This site posed the problem of covering hydrocarbon surrounded by charge. On the target, a putative NAD(P)H nitroreductase, exposed leucines lay among the charged side chains of its helices, beside strands and loops rich in arginine. The binder, a 64-residue minibinder, faced both surfaces with two helices and a long, acidic N-terminal loop. All structures here, and every gain, loss or tie, were computed rather than measured.

Target sequence: MDAITALQQRNSSARLSEPAPMGEDRHAIFQAALRAPDHARLRPWRFLTVEGNARLTLGEKMASAAKIDNPELDTAIYEKLKLAPLRAPLLVIVIAKISEHPKVPEVEQILSAGAAATKLLTAAHALGYAGIWRTGSVSFSRTFMNSIGLQANEKMVGFIYLGTADGPSKPLPDMAVDDFFQAWRSVG

Starting binder sequence: GEYDEDDPSNWELSPPSVDLRVARRAYERAKNSGLSSEEELQKLRDLVAAFEKRAAEQAEKDAQ

Predicted starting complex, target first:
């Protein structure tokens, strides 16, 4: 697939089935993520793959952390959290691994991990797969992050759901470039 | 707001019929693979049962 086509025409797809990317395709998608822009070559990222029965365990940890954080959590939301990882055959948990650096603030390290997450989606699309990026409140929960082995200097960027699209994709939004890109003029 | 499965910020708004479809698909795949333990299959049956109950409750409300 042409690079500009992949960048412009990728859209999120939440209805995902098997096959997940595997073998050479998975390797190519994961390598693409490691090419994200990275100030001072800090490599401020870590990735956890979740597939098969591990998705049940992940859902249990999400629901448990949400209940600990909010003991009055609606039972329906608890059950939906347990279910959520089952929506795709492969998840990639994207983690910002933050170090103190005299020239690279934390926000730039988080942005680099976010760029890696975007590259996972674009590379998957270029190879004929589909995906979606989700966060949810659990992605900001220290209870959850600790329960899956994140260290104190690590923050979740989100969950990248990957698989094969199961149904028609949504139309792309029609956004005018001029609504977002404007020439800067120094005025005083 | 309204449920849109392609906007994950509102997945908590999914109707029970959508949740049930996801749970049933996961259970049937695990059962047919032969690779899941009895404990894992029971967890999936429990999820299916939970969302079957919610779908029945929603159908009862919609009929009123």
């Amino acid at each position: 697939m042409d690079a500009i086509t992949a960048l412009q025409q990728r859209n999120s797809s939440a209805r995902l089935s098997e096959p997940a990317p595997m073998g050479e395709d998975r390797h190519a998608i994961f390598q693409a993520a490691l090419r994200a822009p990275d100030h001072a070559r800090l490599r401020p990222w870590r990735f956890l793959t979740v597939e098969g029965n591990a998705r049940l365990t992940l859902g249990e940890k999400m629901a448990s952390a949400a209940k600990i954080d909010n003991p009055e959590l609606d039972t329906a939301i608890y059950e939906k959290l347990k279910l959520a990882p089952l929506r795709a055959p492969l998840l990639v948990i994207v983690i910002a691994k933050i170090s103190e650096h005299p020239k690279v603030p934390e926000v730039e390290q988080i942005l680099s991990a976010g760029a890696a997450a975007t590259k996972l989606l674009t590379a998957a699309h270029a190879l004929g797969y589909a995906g979606i990026w989700r966060t949810g409140s659990v992605s900001f929960s220290r209870t959850f992050m600790n329960s899956i082995g994140l260290q104190a200097n690590e923050k979740m960027v989100g969950f990248i759901y990957l698989g094969t699209a199961d149904g028609p994709s949504k139309p792309l939004p029609d956004m005018a470039v001029d609504d977002f890109f404007q020439a800067w003029r120094s005025v005083g | 707001g309204e449920y849109d499965e392609d906007d994950p910020s509102n997945w908590e708004l999914s109707p029970p019929s959508v949740d049930l479809r996801v749970a049933r698909r996961a259970y049937e795949r695990a059962k047919n693979s032969g690779l899941s333990s009895e404990e894992e299959l029971q967890k999936l049956r429990d999820l299916v049962a939970a969302f079957e109950k919610r779908a029945a409750e929603q159908a009862e409300k919609d009929a009123q």

Each design was built from and compared with the reference, the best binder up to that point.

## Design 1: R54F

With R54F, predicted affinity rose, and this design became the reference. In the binder's second helix, arginine had touched target A76 and formed a salt bridge with E79. Phenylalanine gave up the bridge but lay against T75, A76 and E79, suggesting that covering this surface was worth more than an exposed ion pair.

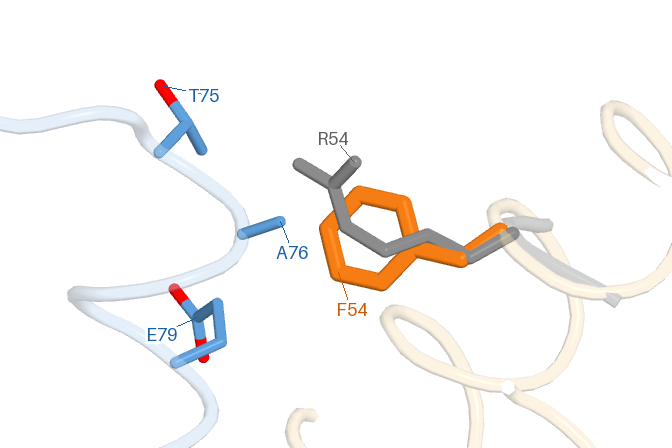
R54F beside target T75, A76 and E79, with the old side chain gray, the new one orange and target residues blue. In every panel, a dashed line is a polar contact in that particular model; the text follows the consensus of the predictions, so the two can differ.

## Design 2: Y3A, A26D, E40K

Y3A, A26D and E40K were strongly disfavored by the calculation. Binder Y3 had only grazed target R87, whereas A26 had rested on L86, and E40 had hydrogen-bonded to N53 and touched L56. The variant had no reliable pose, so a clash between aspartate and the nonpolar L86 remained just one possible cause.

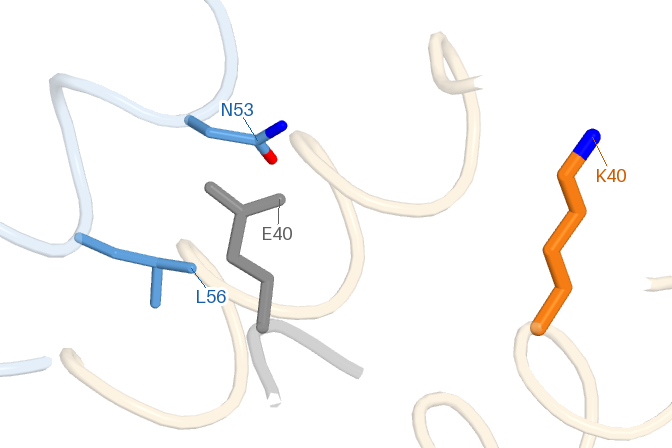
E40K laid onto the earlier pose, near target N53 and L56.

## Design 3: W11Y

W11Y left predicted binding essentially unchanged and was not kept. In the binder's loop, tryptophan had nestled among target A14, R87, I132, R134 and Y161. Tyrosine touched L81 instead, while binder E5 gained a backbone hydrogen bond to target R134, so the loop appeared able to compensate by rearranging.

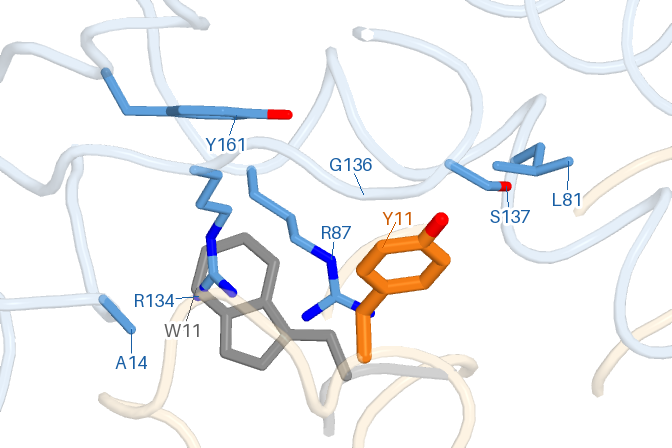
W11Y with target A14, L81, R87, R134 and Y161.

## Design 4: S14P, A23V, S36T, F54Y

The design carrying S14P, A23V, S36T and F54Y was predicted to bind far worse. It could not be placed with confidence, obscuring the cause. Binder S14 had hydrogen-bonded to target K80 through both backbone and side chain, and proline lacks both the amide hydrogen and the hydroxyl. The other changes added bulk near target L83, N53 and A76, respectively.

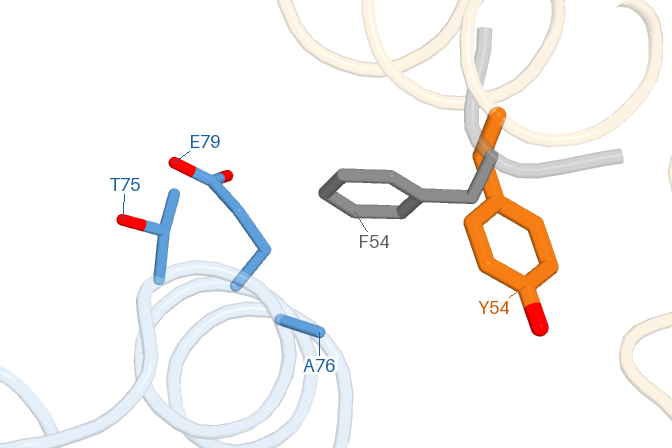
F54Y laid onto the earlier pose, near target T75, A76 and E79.

## Design 5: L35F

L35F made no appreciable difference to predicted binding, and the reference stood. Either side chain in this binder loop only brushed target N53, leaving the ring little to cover.

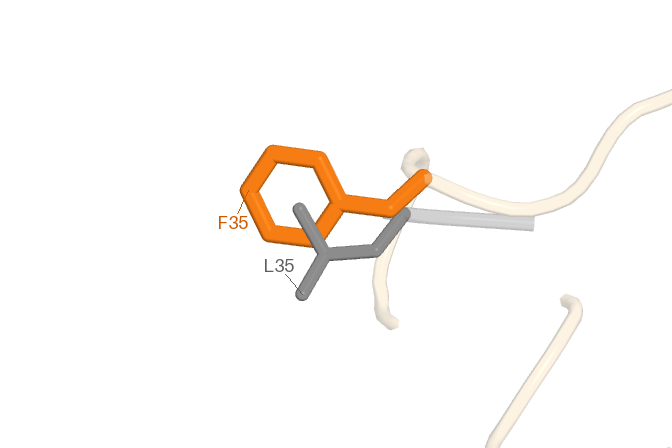
L35F, with no target residue close enough to draw.

## Design 6: W11Y, A26G, F54L

Under W11Y, A26G and F54L, the modelled interface deteriorated. Binder Y11 again moved to target L81, glycine lost alanine's contact with L86, and leucine reached only A76 of the patch phenylalanine had covered. Since W11Y alone had been neutral, reduced packing from the helices was the likelier cause.

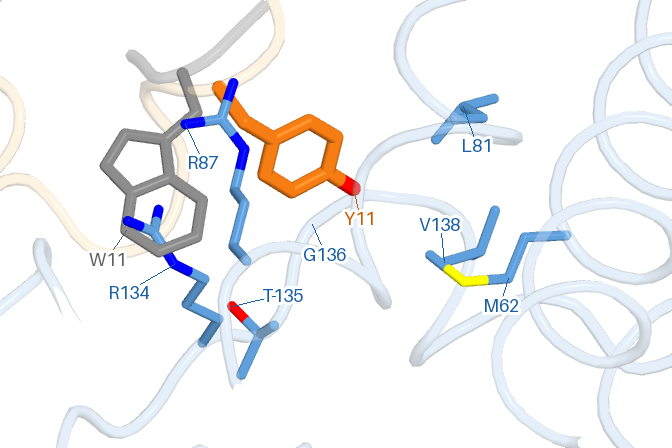
W11Y with target L81, R87 and R134.

## Design 7: N10D, W11Y, S36A

N10D, W11Y and S36A improved predicted binding, and all were carried forward. Binder N10 had lacked a stable contact, but aspartate touched target G136 and hydrogen-bonded to S137. Binder Y11 settled on target I77 and L81, while alanine gave up serine's hydrogen bond to N53. A new loop anchor was a plausible explanation, though N10D was not tested alone.

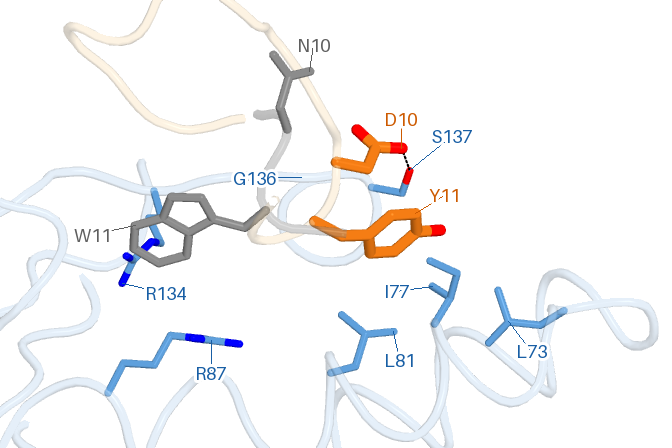
W11Y and N10D with target I77, L81, G136 and S137.

## Design 8: G1H, E2W, A50R

Predicted affinity fell with G1H, E2W and A50R. Histidine lost glycine's backbone hydrogen bonds to target T135. Tryptophan touched W133 but surrendered glutamate's salt bridge with R134 and packing on I132. Binder R50 gained a salt bridge with target E79, apparently too little to offset the N-terminal losses.

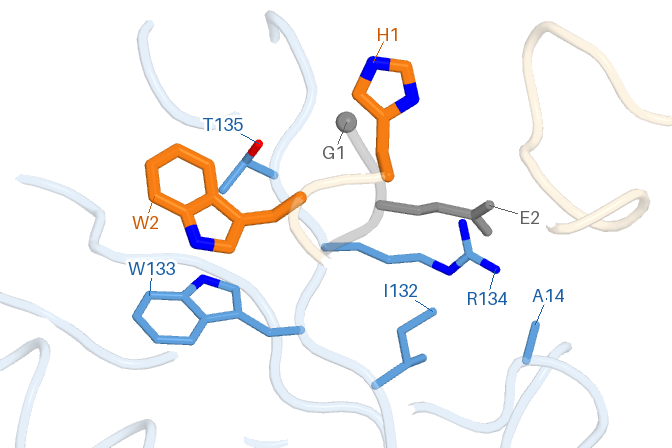
E2W and G1H with target I132, W133, R134 and T135.

## Design 9: G1M, Y3I, F51I

The calculation disfavored G1M, Y3I and F51I. Binder G1 and Y3 had made backbone hydrogen bonds with target T135 and W133, and neither replacement held a contact. In the second helix, isoleucine kept target E79 and L83 but no longer reached K80. Either a loosened terminus or the missing ring could have been responsible.

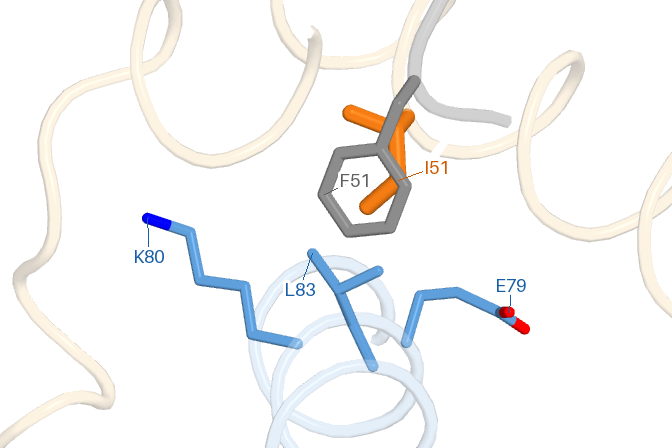
F51I with target E79, K80 and L83.

## Design 10: S9D

Predicted binding was about the same with S9D, which was set aside. Neither residue in the binder's loop engaged the target consistently, and a new backbone hydrogen bond from binder Y11 to target K80 brought no evident benefit.

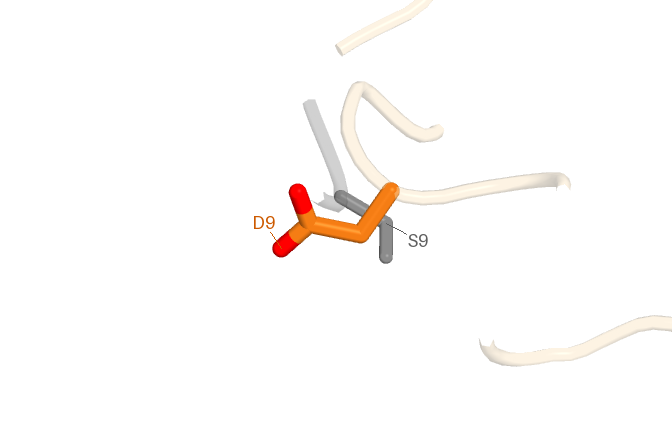
S9D, with no target residue close enough to draw.

## Design 11: E5P, S9D, S14T, L35V

Combining E5P, S9D, S14T and L35V improved the modelled interface, giving a new reference. Proline gave up a salt bridge with target K170, aspartate now touched R15, and valine remained peripheral. Threonine kept serine's hydrogen bonds to target K80 and R87 and added a side-chain bond to K80. Binder E2 also paired its backbone with target W133. Proline and threonine restrict backbone motion and may have steadied the loop, but no single change could be credited.

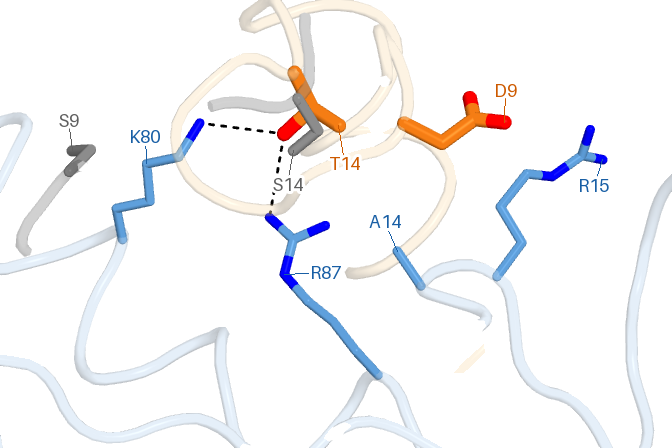
S14T and S9D with target A14, R15, K80 and R87.

## Design 12: D7N, D10N, R29Y

After D7N, D10N and R29Y, predicted affinity dropped sharply. The binder's aspartates had formed salt bridges with target K170 and R134, which the neutral asparagines hardly reached. Binder E2 also lost its bridge to target R10, while position 29 stayed marginal. Because asparagine nearly matches aspartate in shape, lost charge was the natural suspect.

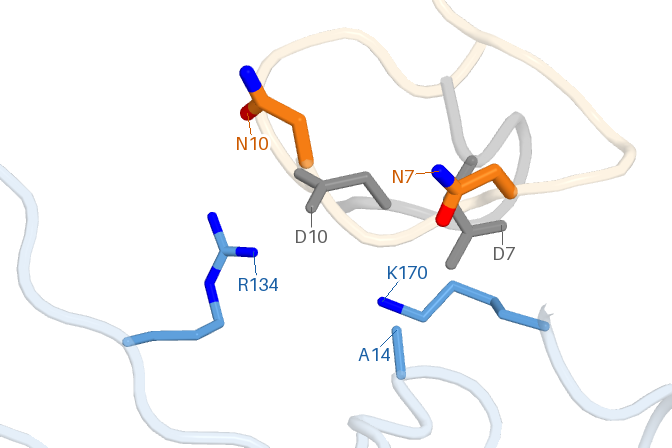
D7N and D10N with target A14, R134 and K170.

## Design 13: V22F

V22F was predicted to bind worse. In the binder's first helix, phenylalanine kept valine's contacts with target L83 and R87 and added L86. However, binder A26 lost target L86, binder R25 its salt bridge with target D166, and binder T14 its hydrogen bond to target R87. The ring probably crowded its neighbors out of position.

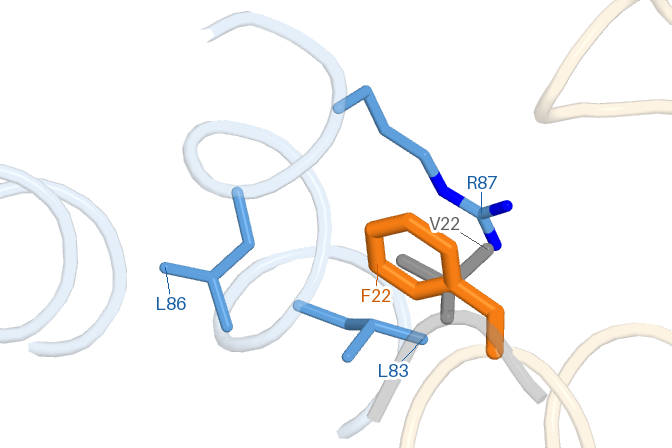
V22F with target L83, L86 and R87.

## Design 14: Y11V, E12D, R29L, A36L

Y11V, E12D, R29L and A36L greatly reduced predicted binding. Binder Y11 by now occupied much of tryptophan's original pocket, and valine lost its packing on target A14 and Y161 and its hydrogen bond to the A14 backbone. The shorter acid at binder position 12 no longer bridged to target R134. Binder L29 stayed marginal and L36 gained contact with target N53, so lost reach in the loop seemed the likelier cause.

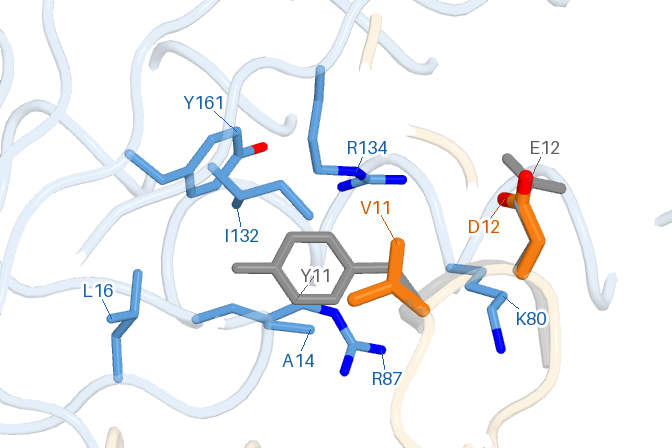
Y11V and E12D with target A14, R87, R134 and Y161.

## Design 15: L44Q

The modelled interface deteriorated badly with L44Q. Glutamine in the binder's second helix still touched target L56, but the pose shifted, and distant binder E2 lost its hold on target R10, I132 and the W133 backbone. A polar amide against leucine presumably undermined a hydrophobic contact that positioned the whole binder.

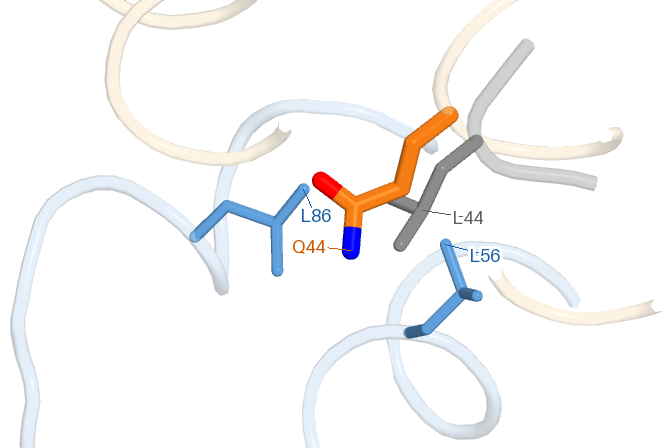
L44Q with target L56 and L86.

## Design 16: Y11E, E12D, D19S, F51D

Y11E, E12D, D19S and F51D were heavily disfavored by the calculation, and no dependable pose emerged. The changes removed the binder's rings beside target Y161 and L83, shortened the acid paired with R134, and deleted the charge bridging K80 and R87. Any of these could have mattered.

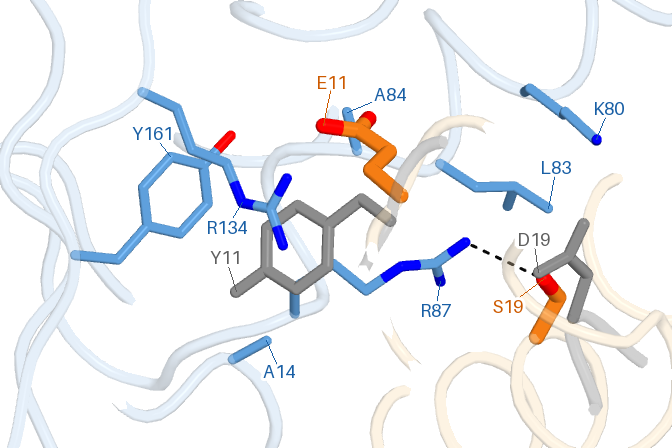
Y11E and D19S with target K80, L83, R87, R134 and Y161.

## Design 17: V35Y, A36R, L44M, A50S

With V35Y, A36R, L44M and A50S, predicted affinity fell steeply. Tyrosine made no lasting contact, arginine and serine added hydrogen bonds to target N53 and E79, and methionine still touched L56. Binder T14 lost its hydrogen bond to target R87, but the contacts did not explain so large a decline.

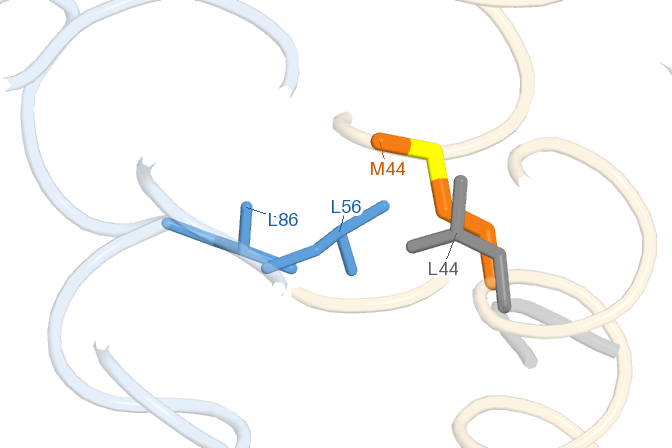
L44M with target L56 and L86.

## What the predictions favored

Design 11 was the best overall, with a confidently modelled interface and predicted binding far better than the start. It carried E5P, S9D, N10D, W11Y, S14T, L35V, S36A and R54F.

Final binder sequence: GEYDPDDPDDYELTPPSVDLRVARRAYERAKNSGVASEEELQKLRDLVAAFEKFAAEQAEKDAQ

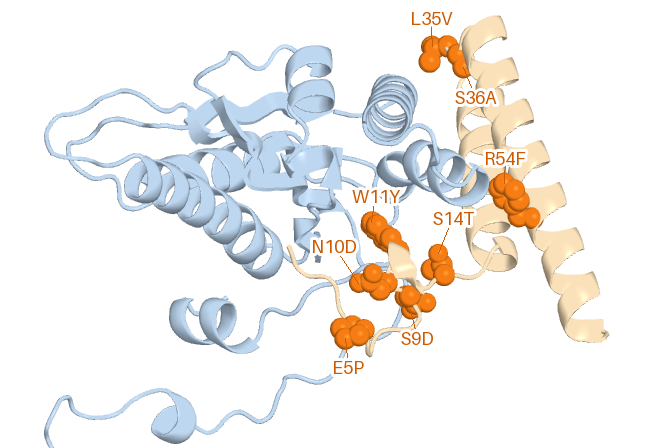
The final complex, with the target pale blue, the binder pale orange and side chains that differ from the start as orange spheres.

On the target's helices, the predictions favored closely fitted nonpolar side chains: binder L44 on target L56, a compact V22 on L83, and phenylalanine at 54 across T75, A76 and E79. Binder A26 on target L86 and F51 on L83 also looked worth keeping, though they were changed only in combinations.

On the basic surface, the favored design placed binder E2 against target R10, D4 and D7 against K170, D10 and E12 against R134, and D19 against K80 and R87. It also had an aromatic residue at binder position 11, a hydroxyl at 14, and an N-terminal backbone paired with the target's strand at W133.

The calculations argued against polarity at binder position 44, bulk at 22, and combinations that neutralized or shortened the loop's acids. Extra contacts were a poor bargain when they came with the loss of these anchors.